Designing a minibinder against a Burkholderia thioredoxin domain-containing protein

The target was a thioredoxin domain-containing protein from the Burkholderia cepacia complex.

Target sequence: MLKVESPAQLSGQVLTASKALLFLTKPGCPESPVVKDRLERIAGRNSSLVIAMADMSRVPGLATVLKVSQSPTVVLFRRGQRISELTGRMTGMQIQALVDSVHW

Starting binder: MFEEVNIDKIAEALESIDDGELLVPVKKDGKQAMLVIEVKKEGNKKNLTFLVLGDDESKKKKVKVSEPKNLKESLKEIIKKLGLKIIQIDD

A model of the two together, with the target as the first chain:
Amino acid sequence: MLKVESPAQLSGQVLTASKALLFLTKPGCPESPVVKDRLERIAGRNSSLVIAMADMSRVPGLATVLKVSQSPTVVLFRRGQRISELTGRMTGMQIQALVDSVHW
Amino acid sequence: MFEEVNIDKIAEALESIDDGELLVPVKKDGKQAMLVIEVKKEGNKKNLTFLVLGDDESKKKKVKVSEPKNLKESLKEIIKKLGLKIIQIDD
Repeated sequence: MLKVESPAQLSGQVLTASKALLFLTKPGCPESPVVKDRLERIAGRNSSLVIAMADMSRVPGLATVLKVSQSPTVVLFRRGQRISELTGRMTGMQIQALVDSVHW
Repeated sequence: MFEEVNIDKIAEALESIDDGELLVPVKKDGKQAMLVIEVKKEGNKKNLTFLVLGDDESKKKKVKVSEPKNLKESLKEIIKKLGLKIIQIDD
């Protein structure tokens, strides 16, 4: 899983991908390990899907631009366009449904 | 000519957005950066706000355009004015 520590990294490593999930989290978020594990399993089944994570406390400008203040949040990007997102508690089924909303 | 192809794709994406943002990978002065194009529809008008974010998190000047008559020409002018080069997005 890629770690995004600046808007430039998001731009060069995530937004250049055809399809990507960005996982936004905060320090101490109890859901983060579970969401991370679910994302890695989904990426293992989808070789064209880029997965990345960003700590909103380390990249506050990115969270502001995306208007995300809650952890966890998973945002789906397609060729640099934000398509959809999940915020709060999320199941593996919900994340998979998010991925399935974008057909290849 | 590659820049014109990317501008067409950006324009098509912006036409499909009424309220939201498009994130465009760019270079400014040879350095990787992110162009944020925020679209806000107020009635029948689309307002565009352009913001460039780089490594420095320095606040960047916003450029606002209200309901451009020619979206592609406005994009070309603004991108050139901001000193940006669009990075080819892999299809």

All structures and binding outcomes here were computed predictions, and none was measured in an experiment.

Round 1 made the binder substitutions V36I and I89V. Val36, on strand 2, touched target Val65, and loop residue Ile89 touched target Arg79. Predicted binding stayed about level, so the starting design remained the parent sequence. Both new side chains kept those contacts, and Val89 added target Thr16, suggesting that these sites tolerated small changes in size.

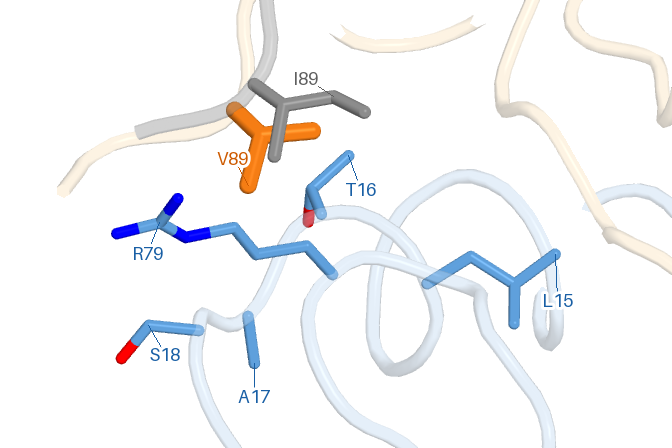
I89V near target Thr16 and Arg79, with the old side chain gray, the new one orange and target residues blue. In every panel, a dashed line is a polar contact in that particular model; a bond that most other predictions lack is treated as absent in the text.

Round 2 combined P25T, Q32N and D90L. Pro25 on strand 1 lay against target Ser11, Leu15 and Thr16, Gln32 on strand 2 hydrogen-bonded to target Ser11, and loop residue Asp90 only grazed the surface. The variant was expected to be a weaker binder and was dropped. It could not be placed reliably on the target, leaving the cause unclear.

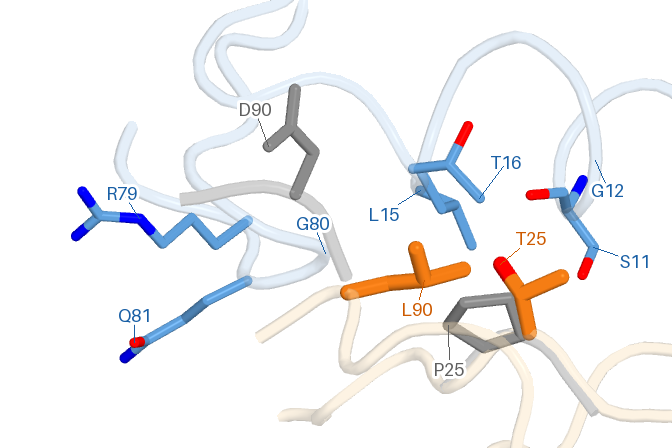
D90L and P25T laid onto the earlier pose, near target Ser11, Leu15, Thr16 and Arg79.

Round 3 tried L53F and D91Y. Leu53 on strand 3 touched target Pro7, while the terminal Asp91 formed a salt bridge with target Arg79. Binding was predicted to change little, and neither was kept. Phe53 also reached target Gly61, Leu62 and Val65, but losing the salt bridge may have offset that packing.

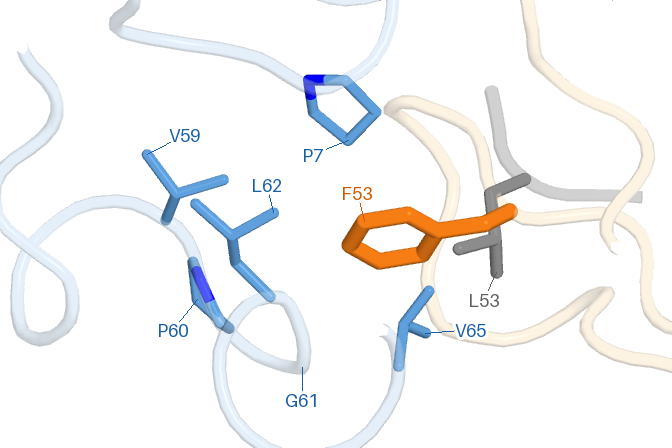
L53F beside target Pro7, Gly61, Leu62 and Val65.

Round 4 paired M34I with D90P. Met34 on strand 2 sat against target Pro7, Leu10, Ser11 and Leu15, and Asp90 brushed target Thr16, Ser18 and Arg79. The pair was predicted to strengthen binding and entered the parent sequence. Ile34 kept the same partners, while Pro90 settled against target Thr16, Ala17 and Ser18. Isoleucine suits strands and proline stiffens loops, so either could have helped.

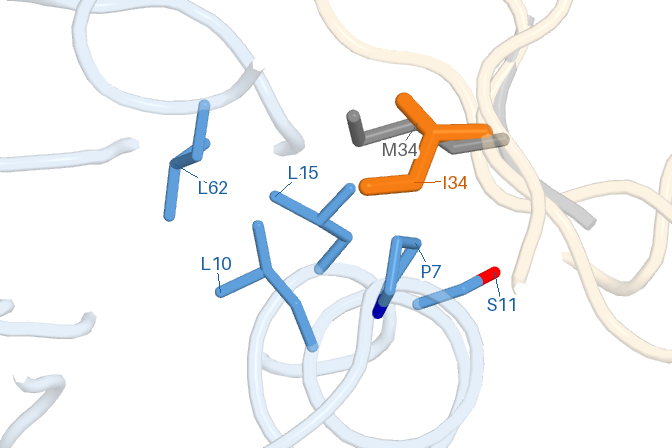
M34I among target Pro7, Leu10, Ser11 and Leu15.

Round 5 introduced A33L and D91M. Ala33 on strand 2 and Asp91 hydrogen-bonded through their backbones to target Ser11 and Arg79, respectively. With expected binding about the same, the parent sequence stood. Leu33 retained the backbone bond, which needs no particular side chain, while Met91 only skimmed target Arg79.

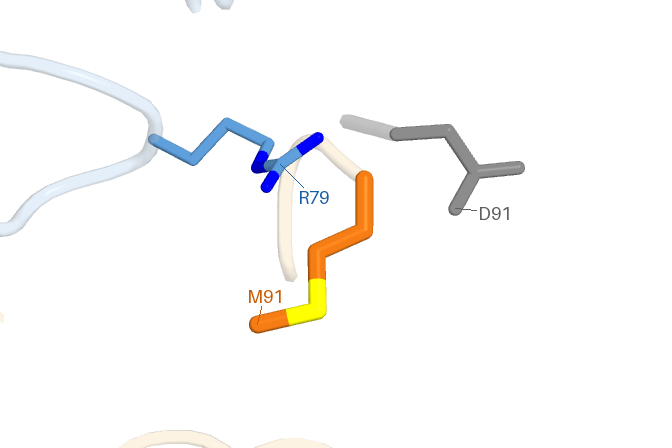
D91M next to target Arg79.

Round 6 made E21W alone, replacing a strand 1 glutamate that formed salt bridges with target Lys67 and Arg82. This was predicted to weaken binding and was discarded. No dependable complex emerged, perhaps because the bulky indole fitted poorly at this polar site.

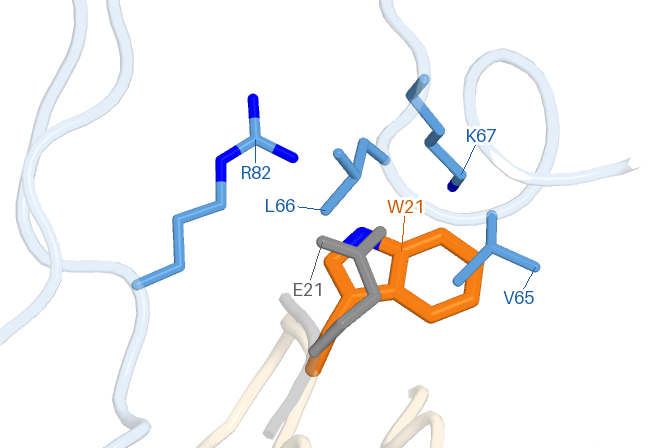
E21W near target Val65, Lys67 and Arg82.

Round 7 combined I34M, D55L and P90T. Ile34 covered the target patch around Leu10, loop residue Asp55 hydrogen-bonded to the backbone of target Ala8, and Pro90 rested on target Thr16 through Ser18. A weaker binder was expected, and the set was left behind. Met34 kept the same partners, but Leu55 made no lasting contact and Thr90 hardly reached the target, making the loop substitutions the likelier causes.

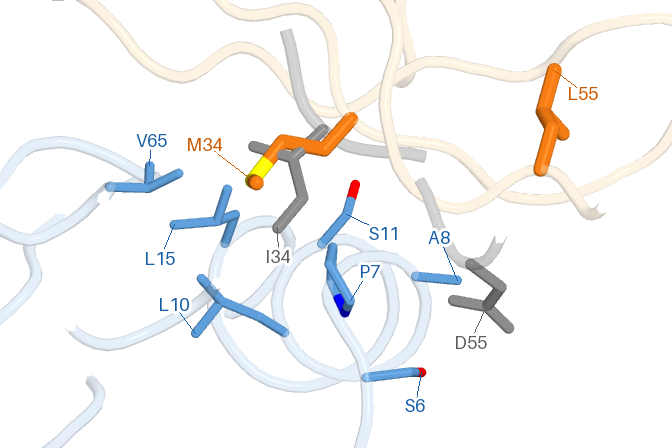
I34M and D55L near target Pro7, Ala8, Leu10 and Leu15.

Round 8 tested L22Y with I34M. Leu22 on strand 1 touched target Gly80 and Gln81, and Ile34 touched target Pro7, Leu10, Ser11 and Leu15. Predicted binding held steady, and neither was adopted. Tyr22 only grazed target Gln81 and Met34 lost target Pro7, though binder Gln32 regained its hydrogen bond to target Ser11, possibly compensating.

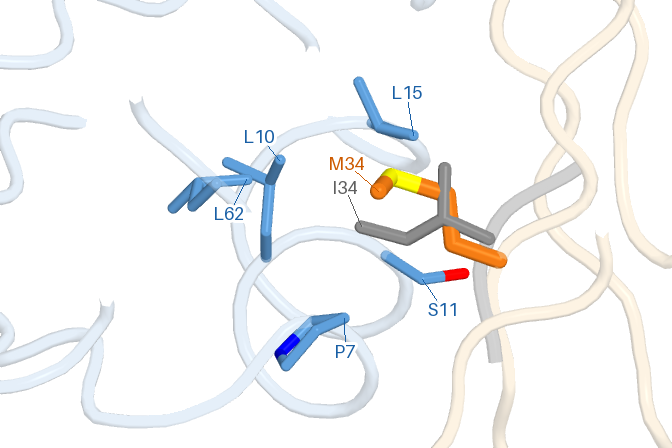
I34M beside target Pro7, Leu10, Ser11 and Leu15.

Round 9 made V26H on strand 1, where valine had only glancing contact with target Ser11. The substitution was predicted to weaken binding and was not kept. The variant had no reliable placement, and the slight original contact did not explain why.

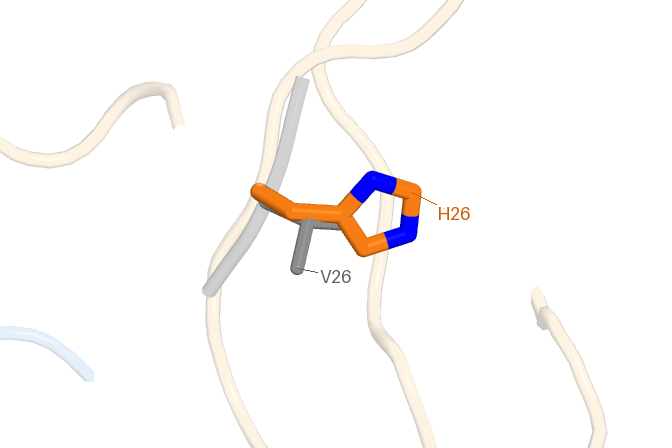
V26H, with no target residue close enough to be drawn.

Round 10 paired I17V with L23P. Loop residue Ile17 touched target Gln81. Leu23 on strand 1 lay against target Leu15 and Phe77 and shared a backbone hydrogen bond with target Gly80. This variant was expected to be a weaker binder and was set aside. Its position on the target was uncertain. Proline lacks a backbone NH and disrupts strands, so L23P was the likelier cause, although it was not tested alone.

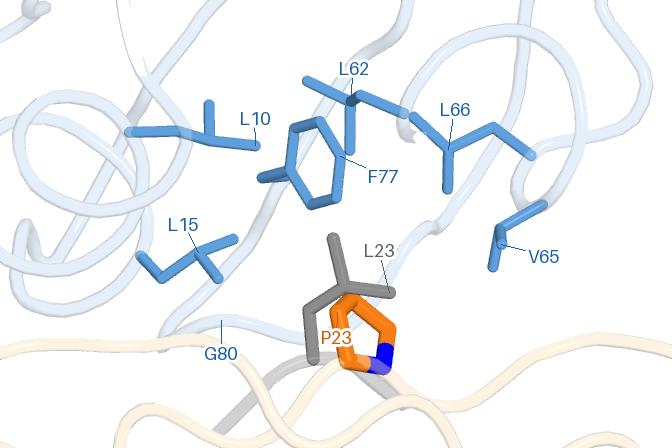
L23P near target Leu15, Phe77 and Gly80.

Round 11 made E21Q, removing the charge that paired with target Lys67 and Arg82. It was predicted to strengthen binding greatly and joined the parent sequence. Gln21 hydrogen-bonded to the backbone of target Val65 and engaged target Arg82 through packing and hydrogen bonds, including one between backbones. Binder Leu51 and Leu53 also reached target Val65. The neutral amide can donate as well as accept hydrogen bonds, which probably let the strand seat more closely than the salt bridges had.

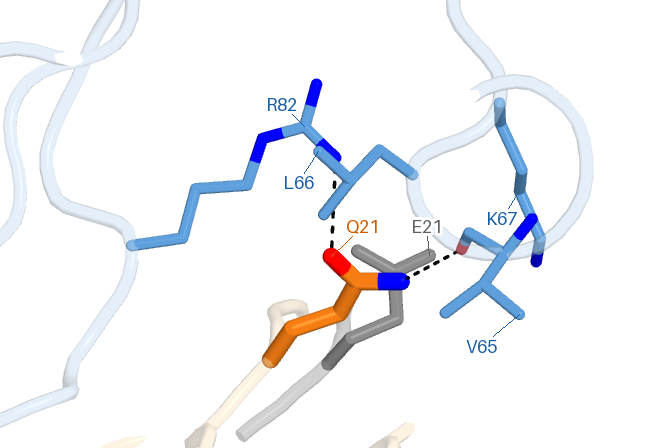
E21Q near target Val65, Lys67 and Arg82.

Round 12 brought together L22Q, Q32Y and N44D. Leu22 touched target Gly80 and Gln81, Gln32 touched target Ala8, and loop residue Asn44 had no consistent partner. Little change in binding was predicted, so none was carried forward. Gln22 hydrogen-bonded to target Gln81 and the backbone of target Arg79, while Tyr32 added target Gly12. The new hydrogen bonds may simply have replaced bonds to water.

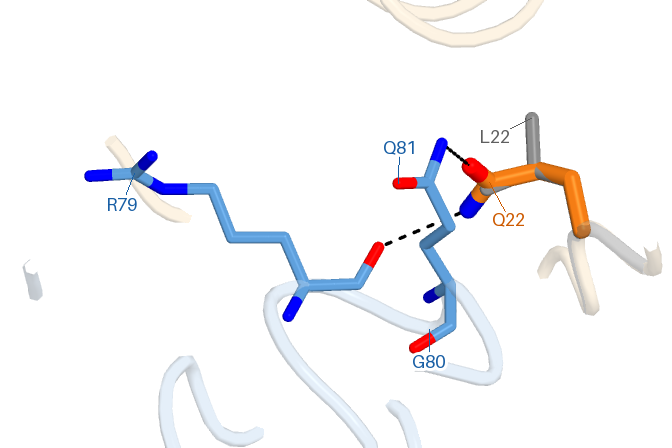
L22Q beside target Arg79, Gly80 and Gln81.

Round 13 combined E3Q, A13I and Q32Y. Glu3 and Ala13, on helix 1, made no lasting target contact, and Gln32 touched target Ala8. The result was expected to be a stronger binder and became the parent sequence. Ile13 reached target Arg79 and Gln81, Tyr32 covered target Ala8 and Gly12, and Gln3 stayed uninvolved. Since Q32Y had appeared in the neutral previous round, packing by Ile13 was a plausible contributor, though it was not isolated.

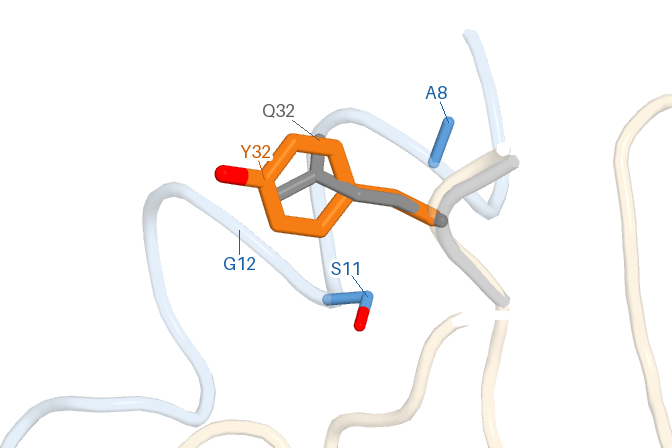
Q32Y near target Ala8, Ser11 and Gly12.

Round 14 tried I13R and E38D. Ile13 lay against target Arg79 and Gln81, and Glu38 on strand 2 formed a salt bridge with target Lys67. Binding was predicted to weaken, and both were rejected. Asp38 preserved the salt bridge. Arg13 hydrogen-bonded to the target backbone at Arg78 and Arg79 but brought its positive charge close to the latter, so repulsion may have outweighed the new bonds.

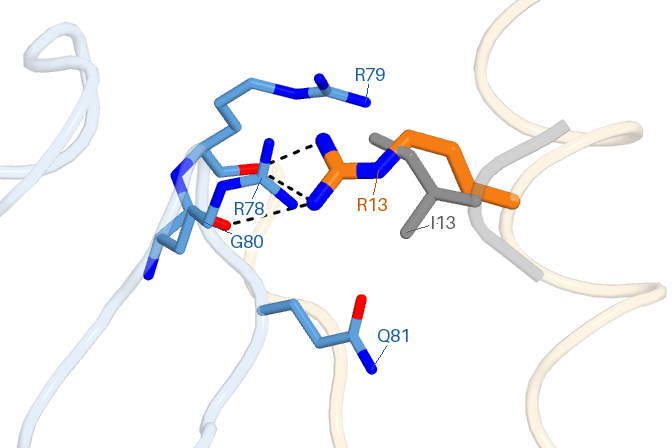
I13R beside target Arg78, Arg79 and Gln81.

Round 15 made N6L on helix 1 and K59I on strand 4, where neither old residue consistently touched the target. Together they were predicted to strengthen binding, and both were kept. Ile59 met target Val65, binder Glu57 gained contact with target Pro7 and Val59, and binder Asp55 hydrogen-bonded to target Ser6. Ile59 probably extended the hydrophobic interface, although Leu6, still without a target partner, might have helped through the fold.

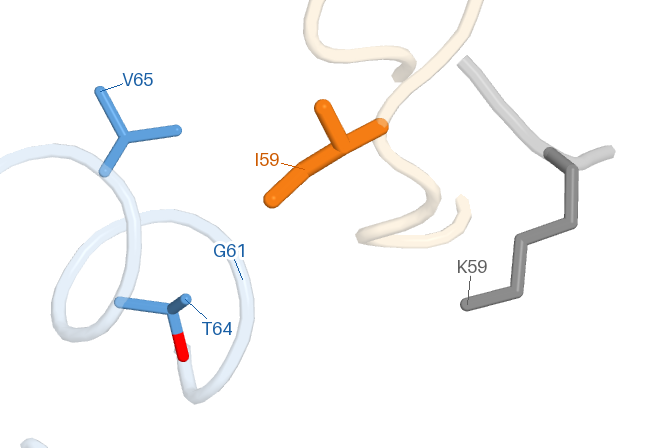
K59I near target Gly61, Thr64 and Val65, with the old binder laid onto the new pose.

Round 16 tested E57Q. Glu57 on strand 4 lay against target Pro7, Val59, Pro60 and Gly61 and hydrogen-bonded to the target backbone at Gly61 and Leu62. Expected binding was essentially unchanged, so glutamate stayed. Gln57 made the same contacts, suggesting that shape and hydrogen bonding mattered more here than charge.

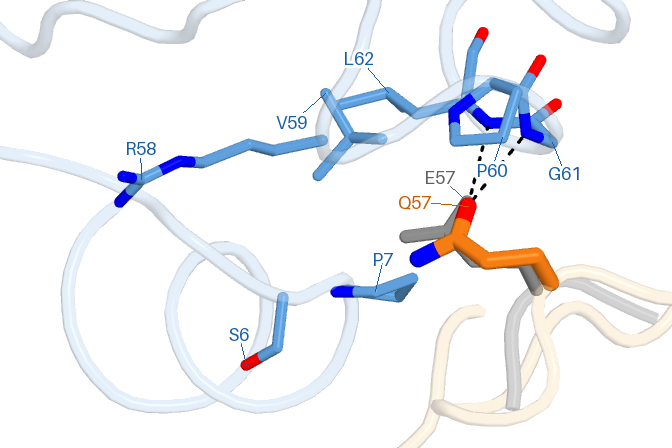
E57Q among target Pro7, Val59, Pro60, Gly61 and Leu62.

The best design came from round 15 and carried E3Q, N6L, A13I, E21Q, Q32Y, M34I, K59I and D90P. It was expected to be a far stronger binder than the start, and its interface was predicted with confidence.

Final binder: MFQEVLIDKIAEILESIDDGQLLVPVKKDGKYAILVIEVKKEGNKKNLTFLVLGDDESIKKKVKVSEPKNLKESLKEIIKKLGLKIIQIPD

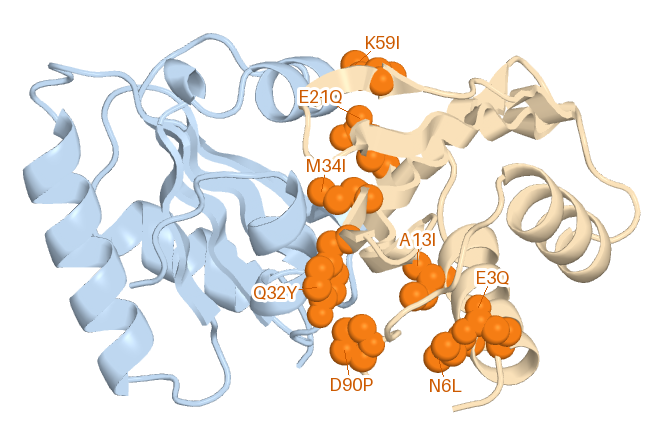
The whole final complex, with the target pale blue, the binder pale orange and side chains that differ from the start as orange spheres.

Overall, the predictions favored a hydrophobic binder face. Leu23, Pro25 and Ile34 gathered around target Leu15, while Val36, Leu53 and Ile59 covered target Val65. Backbone hydrogen bonds tied binder positions 21 and 23 to target Arg82 and Gly80, and glutamine at 21 was the only gain traced to a single substitution.

Around that core, the favored designs had Ile13 and Pro90 near target Arg79, an acid at binder position 38 facing target Lys67, and hydrogen-bond acceptors at 55 and 57 facing the target backbone. The predictions disfavored tryptophan at binder position 21 and histidine at 26. Less directly, the combined substitutions argued against proline at 23, a positive charge at 13, and giving up the contacts of Pro25, Asp55 or Pro90.